Target, a putative gamma-glutamylcyclotransferase from a Bacteroidales bacterium (possibly one domain of it): MMLHKVFVYGSLIKRQTQQELFGVNLPVYSKAVIKDWVLIKDKDYPYIMPSDGKSVQGSVVHLTPEQLEKADQWEDVPNVYQREKVTVRTTDGSFFNVWAYTRRNPS

Starting antibody Fv: VH: EVQLVESGGGLVQPGGSLRLSCAASGFTYSIDSMHWVRQAPGKGLEWVAKINFGLGTTYYADSVKGRFTISADTSKNTAYLQMNSLRAEDTAVYYCSRQKLSRSAPGLHYWGQGTLVTVSS VL: DIQMTQSPSSLSASVGDRVTITCRASQDIDSFLAWYQQKPGKAPKLLIYSASSLRSGVPSRFSGSRSGTDFTLTISSLQPEDFATYYCQQLDDFESLTFGQGTKVEIK

In silico complex, binder last:
């Protein structure tokens, strides 16, 4: 019954991707920032990894457990991305512990 | 092991109907799609239709809209292509293919052997 | 629909030659492009996904690259088994997944 909070920063923001994966468009709960992470735009699919002093802008969306499973498949978890909890700050200054798709050891 | 086997092809007169089947075994991803791709003799590949297994959403090429219907029976792990009002230009080998819907690996990763549809008087 | 313009339509080459095939998209498709090889009487076989990533088991003489909406498949040293027809396909439009017209690579 509980929704999962997910920080999105790449393809999962796109409305056409949401339609293909979920059959609906997801309301943005809030814009958000994650500190001490960096966005890498290597080739044509971005990812985030830890980096002291850097930050990543994105959005928080809410996913059902079924939608989270579909997002995991889209991100090819665990083969390409990991899904892990991170702390983000929303535009109202609140802090949330949310899911994010990351690549800590890209090869 | 992923396997795709098409069936239902044959000779049919213009205006007739055929139903193609694509039996699949192997992966079960909730966002996978099944596609039909055809190839007329001596011609290139033409994407025809897809069905998203998880959502049931269907899409068609303009050349077949209103005449062809793609469907699936998930209990049999089978997709179908109902072809109505057939025309000579529909003559082709029809391949089924399974799309891996992934940000990192987009493509039609799995293909059947094809089934021939001939539309001729 | 996104138009995929593939060139050349055919080419003749000798074993050992470097072969380059291009595909141009009518709009930005990011890296959602695949390359397929098809031999006569056989189903197509995926070679390259995501514009530049080789599918497991594909020889390293095949490579793909992207510059904007222009995509290139290169065979660095053509082998006898590489004489085939090659197709690009865009997968950015989830509603219409169009192919290029194909490039037949023939023995010179």

The site comprised a helical stretch around target E20 and L21, another running from K70 to E75, and loop residues including D44, Y45, D76 and Y81. It mixed acidic groups with aromatic surfaces such as W74. Numbering is sequential along each chain, rather than by an antibody scheme.

Every structure and binding effect described here was predicted by computation, not measured. Each step was compared with the reference, the best design up to then.

## Step 1: heavy-chain 50, 101 and 104

Heavy-chain K50→P/L101→I/S104→D was a far poorer predicted binder. K50 had formed a salt bridge with target E20, L101 had rested against E20, L21 and W74, and S104 against V80. The variant could not be placed reliably, so its contacts were unknown. Losing a positive charge and adding a negative one may have suited this acidic site badly.

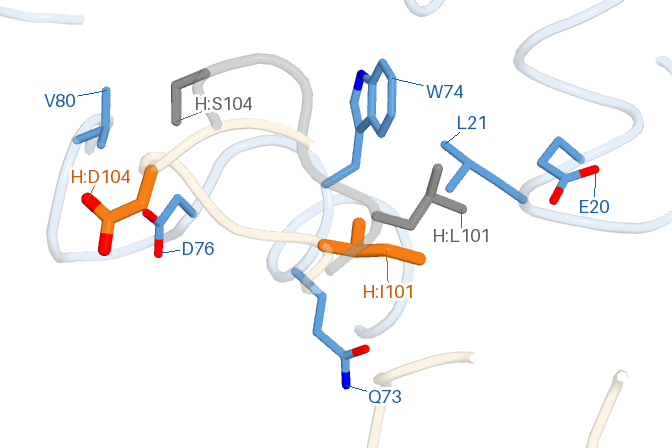
Heavy-chain L101→I/S104→D overlaid on the earlier pose near target E20, L21, W74 and V80, with old side chains gray, new ones orange and target residues blue. The close-ups each come from a single predicted structure, whose polar contacts are dashed; only those that persist from model to model count as bonds in the text.

## Step 2: heavy-chain 30 and 31, light-chain 94

With heavy-chain S30→N/I31→V and light-chain F94→Y, the antibody was predicted to bind much more weakly. S30 had hydrogen-bonded to target Q73, I31 had nestled among L21, K70, Q73 and W74, and F94 had covered Q16, T17, E20 and W74. No dependable pose emerged. Even these conservative changes may have spoiled a close fit.

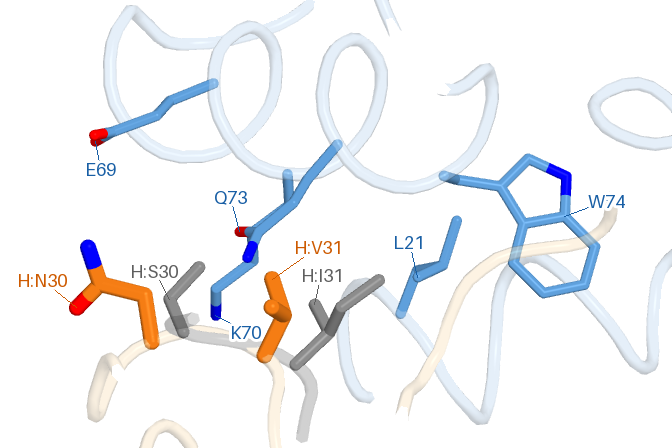
Heavy-chain S30→N/I31→V beside target L21, K70, Q73 and W74.

## Step 3: heavy-chain 31

Heavy-chain I31→L left predicted binding about level, and the reference stayed. Leucine kept the contacts with target L21, K70 and Q73 but lost W74, suggesting some tolerance for a differently branched hydrophobic side chain.

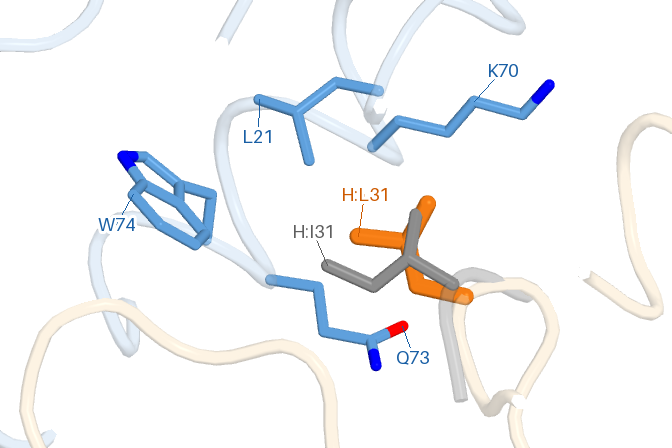
Heavy-chain I31→L among target L21, K70, Q73 and W74.

## Step 4: heavy-chain 31 and 52, light-chain 32

Heavy-chain I31→P/N52→Q with light-chain F32→Y gave a poorer predicted binder. Besides replacing I31, this altered N52, which had hydrogen-bonded to the backbone of target E20, and F32, which had leaned on W74. The new pose was uncertain. Proline could have distorted its loop, or glutamine overreached the backbone partner.

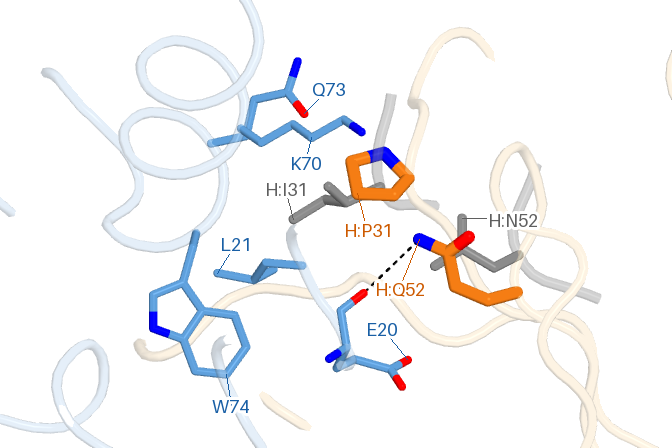
Heavy-chain I31→P/N52→Q near target E20, L21, K70 and W74.

## Step 5: heavy-chain 33 and 55, light-chain 94

The variant carrying heavy-chain S33→H/L55→I and light-chain F94→L was predicted to bind more weakly. S33 had only grazed target E20, while L55 had lain against F22 and G23. Losing the F94 ring beside W74 was one plausible cost, but without a trustworthy pose no change could be singled out.

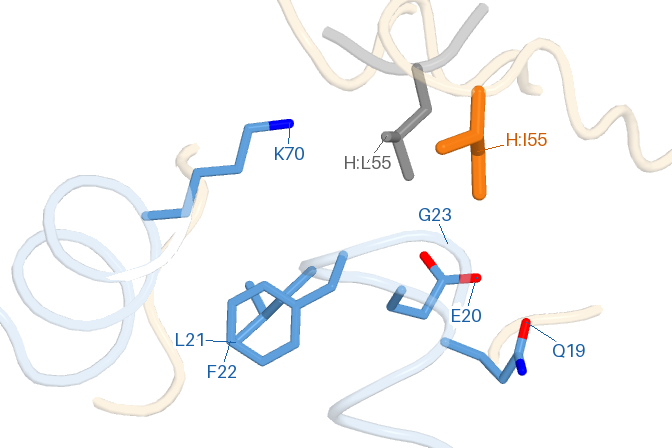
Heavy-chain L55→I beside target F22 and G23.

## Step 6: heavy-chain 55 and 59

Heavy-chain L55→D/Y59→F made a much poorer predicted binder, with no settled pose. Aspartate replaced the hydrophobic partner of target F22 and G23, and may have brought an unwelcome charge toward E20. Y59, which had brushed E20, lost its hydroxyl.

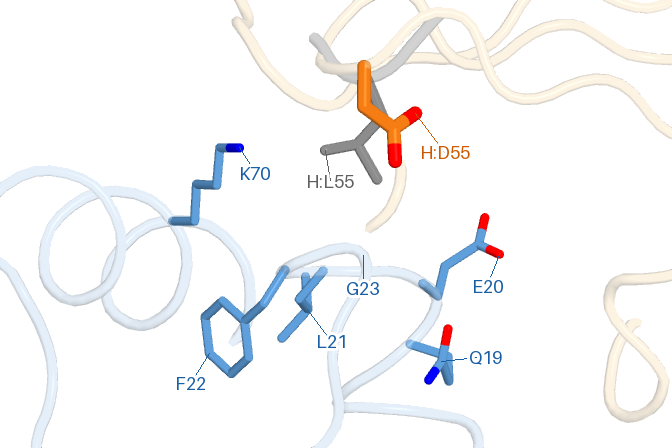
Heavy-chain L55→D near target E20, F22 and G23.

## Step 7: light-chain 50

After light-chain S50→D, the design was predicted to bind more weakly. The serine had made only slight contact with target Y45, and the variant's placement was unclear. Repulsion from neighboring target D44 was a possible cause.

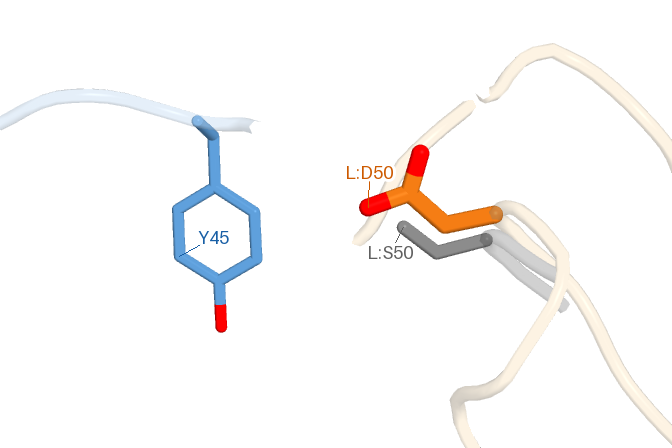
Light-chain S50→D overlaid on the earlier pose beside target Y45.

## Step 8: light-chain 94

Light-chain F94→N alone yielded a poorer predicted binder, again without a reliable pose. A small polar amide probably could not replace the ring's broad contact with target Q16, T17, E20 and W74.

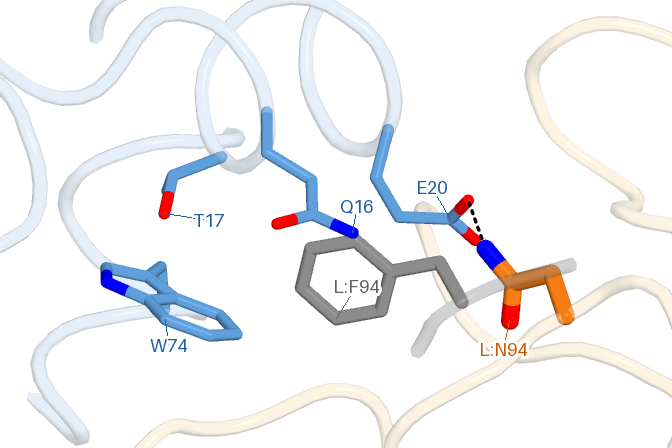
Light-chain F94→N among target Q16, T17, E20 and W74.

## Step 9: heavy-chain 53 and 103

Heavy-chain F53→R/R103→K was a better predicted binder and became the reference. Like arginine, K103 lay against target Y45, W74 and Y81, formed a salt bridge with E75, and hydrogen-bonded to Y81 and, backbone to backbone, to W74. It gave up S11 and P46. Elsewhere, heavy-chain Y29 lost target Q73, K100 its bridge to D76, and L101 its contact with W74.

Neither residue at heavy-chain 53 touched the target consistently, so the contacts did not explain the gain. Extra positive charge near an acidic surface may have helped.

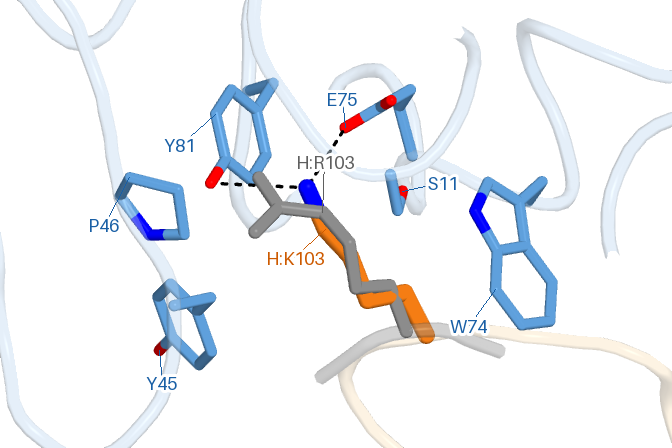
Heavy-chain R103→K among target Y45, W74, E75 and Y81.

## Step 10: heavy-chain 30 and 102, light-chain 31

Heavy-chain S30→F/S102→K plus light-chain S31→Q was predicted to bind more weakly. F30, like the serine, only skimmed target Q73. K102 turned a faint contact with D76 into a salt bridge, and Q31 pressed more closely on D44, but light-chain F32 lost W74. The larger side chains may have shifted the fit at a cost exceeding those gains.

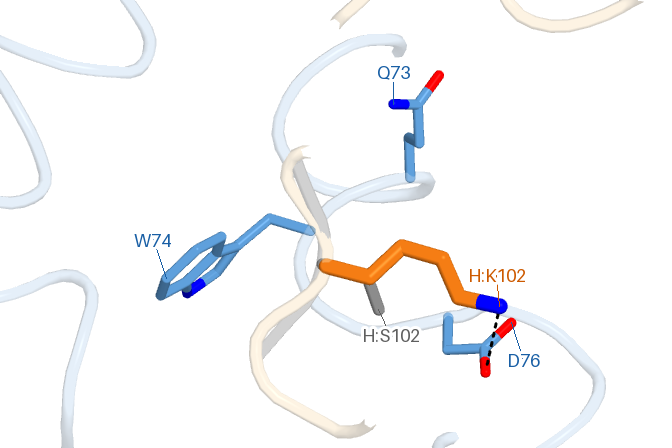
Heavy-chain S102→K near target Q73, W74 and D76.

## Step 11: heavy-chain 31, 54 and 55

Predicted to bind more tightly, heavy-chain I31→L/G54→S/L55→V was carried forward. In the reference, I31 touched target K70 and Q73; leucine also reached L21 and W74 and kept a backbone hydrogen bond to Q73. Where glycine had lacked a steady partner, S54 hydrogen-bonded to K70. V55 preserved the contact with F22 and G23. Since leucine alone had been neutral in the starting design, its benefit, if any, probably depended on context.

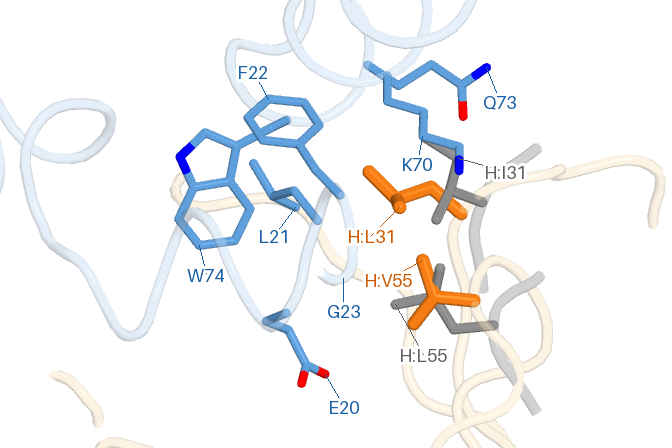
Heavy-chain I31→L/L55→V near target L21, F22, G23, K70 and W74.

## Step 12: heavy-chain 33

Heavy-chain S33→Y produced a better predicted binder, the next reference. Serine had scarcely reached target E20, whereas tyrosine lay against it and hydrogen-bonded to it. Heavy-chain Y59 gained the same interactions and L101 regained target W74, although K50 lost its salt bridge to E20. Enclosing the glutamate with rings and hydroxyls apparently outweighed that loss.

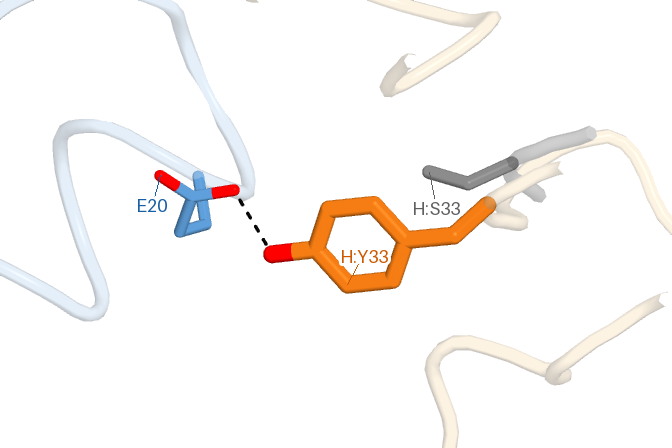
Heavy-chain S33→Y beside target E20.

## Step 13: heavy-chain 102

With heavy-chain S102→A, the antibody was a poorer predicted binder. Alanine retained glancing contacts with target Q73 and W74 but not D76. The hydroxyl may have offered a weak polar interaction, though such slight contacts explained little.

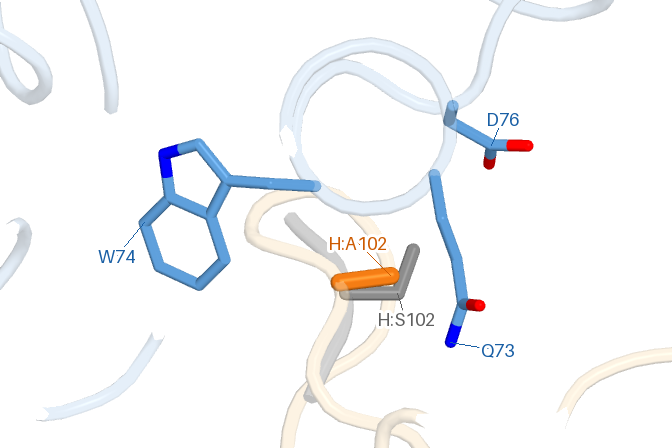
Heavy-chain S102→A near target Q73, W74 and D76.

## Step 14: heavy-chain 102 and 106, light-chain 93

Heavy-chain S102→A/P106→H with light-chain D93→H was predicted to bind more tightly and replaced the reference. A102 again lost target D76. At positions previously without steady contacts, H106 brushed Y45 and H93 settled against W74. Heavy-chain V55 and T57 also gained contact with target E20, and light-chain F94 with T17.

Because alanine alone had hurt, one or both histidines presumably supplied the gain. H93 both added a ring beside W74 and removed a negative charge.

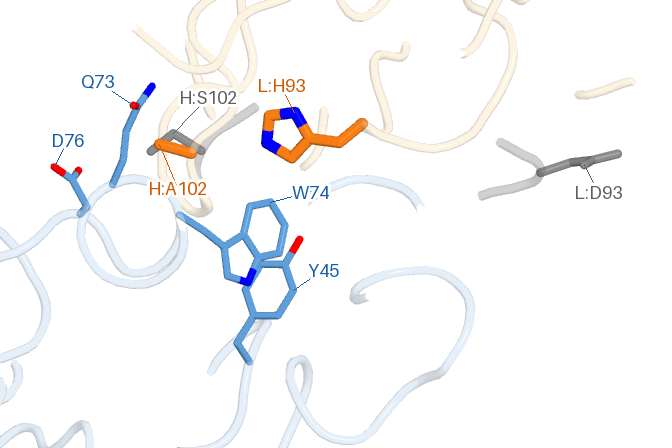
Heavy-chain S102→A and light-chain D93→H near target Y45, Q73, W74 and D76.

## Step 15: heavy-chain 57 and 103, light-chain 31

Heavy-chain T57→H/K103→I with light-chain S31→D was a far poorer predicted binder, with no credible pose. T57 had touched target E20, and S31 had shared a backbone hydrogen bond with D44. Isoleucine could not replace lysine's salt bridge to E75 or hydrogen bond to Y81, and aspartate may have repelled D44.

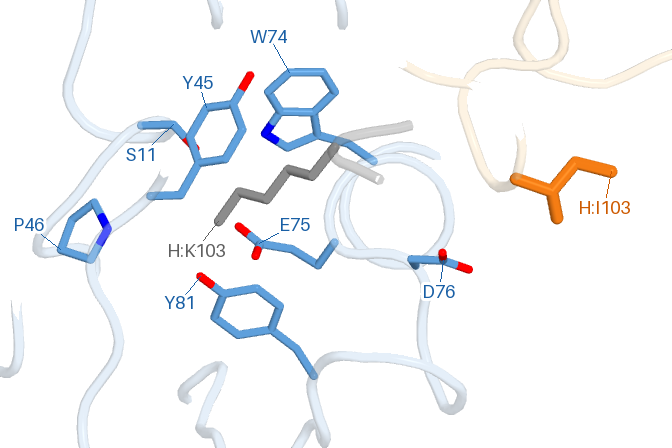
Heavy-chain K103→I overlaid on the earlier pose among target Y45, W74, E75 and Y81.

## The resulting design

The best design came from step 14: VH: EVQLVESGGGLVQPGGSLRLSCAASGFTYSLDYMHWVRQAPGKGLEWVAKINRSVGTTYYADSVKGRFTISADTSKNTAYLQMNSLRAEDTAVYYCSRQKLAKSAHGLHYWGQGTLVTVSS VL: DIQMTQSPSSLSASVGDRVTITCRASQDIDSFLAWYQQKPGKAPKLLIYSASSLRSGVPSRFSGSRSGTDFTLTISSLQPEDFATYYCQQLDHFESLTFGQGTKVEIK

It carried heavy-chain I31→L/S33→Y/F53→R/G54→S/L55→V/S102→A/R103→K/P106→H and light-chain D93→H. It was predicted to bind far more tightly than the start, with a confidently modelled interface.

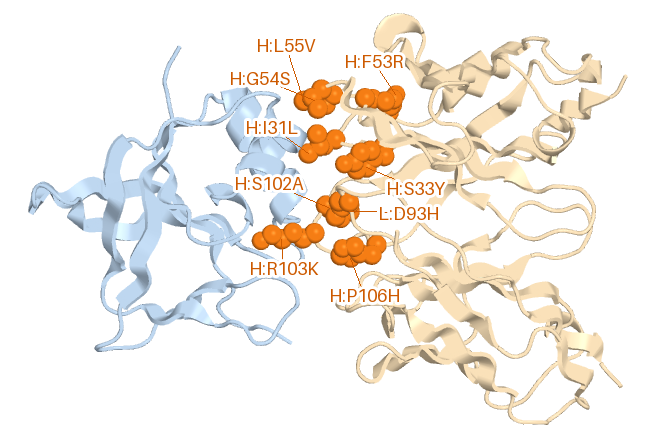
The final complex, with the target pale blue, the binder pale orange and side chains differing from the start as orange spheres.

## What the target wants

The predictions favored surrounding target E20 with hydrogen-bond donors: heavy-chain Y33, the best-isolated gain, along with N52 and Y59. They also favored a long, positive side chain at heavy-chain 103, pairing with target E75 amid Y45, W74 and Y81.

The preferred design put aliphatic residues at heavy-chain 31, 55 and 101, against target L21, F22 and W74, and rings at light-chain 93 and 94, against W74. Serines at heavy-chain 30 and 54 hydrogen-bonded to target Q73 and K70.

The predictions argued against a small polar residue at light-chain 94 and against alanine alone at heavy-chain 102. Every variant that introduced an aspartate also fared worse, although only light-chain S50→D was tested by itself.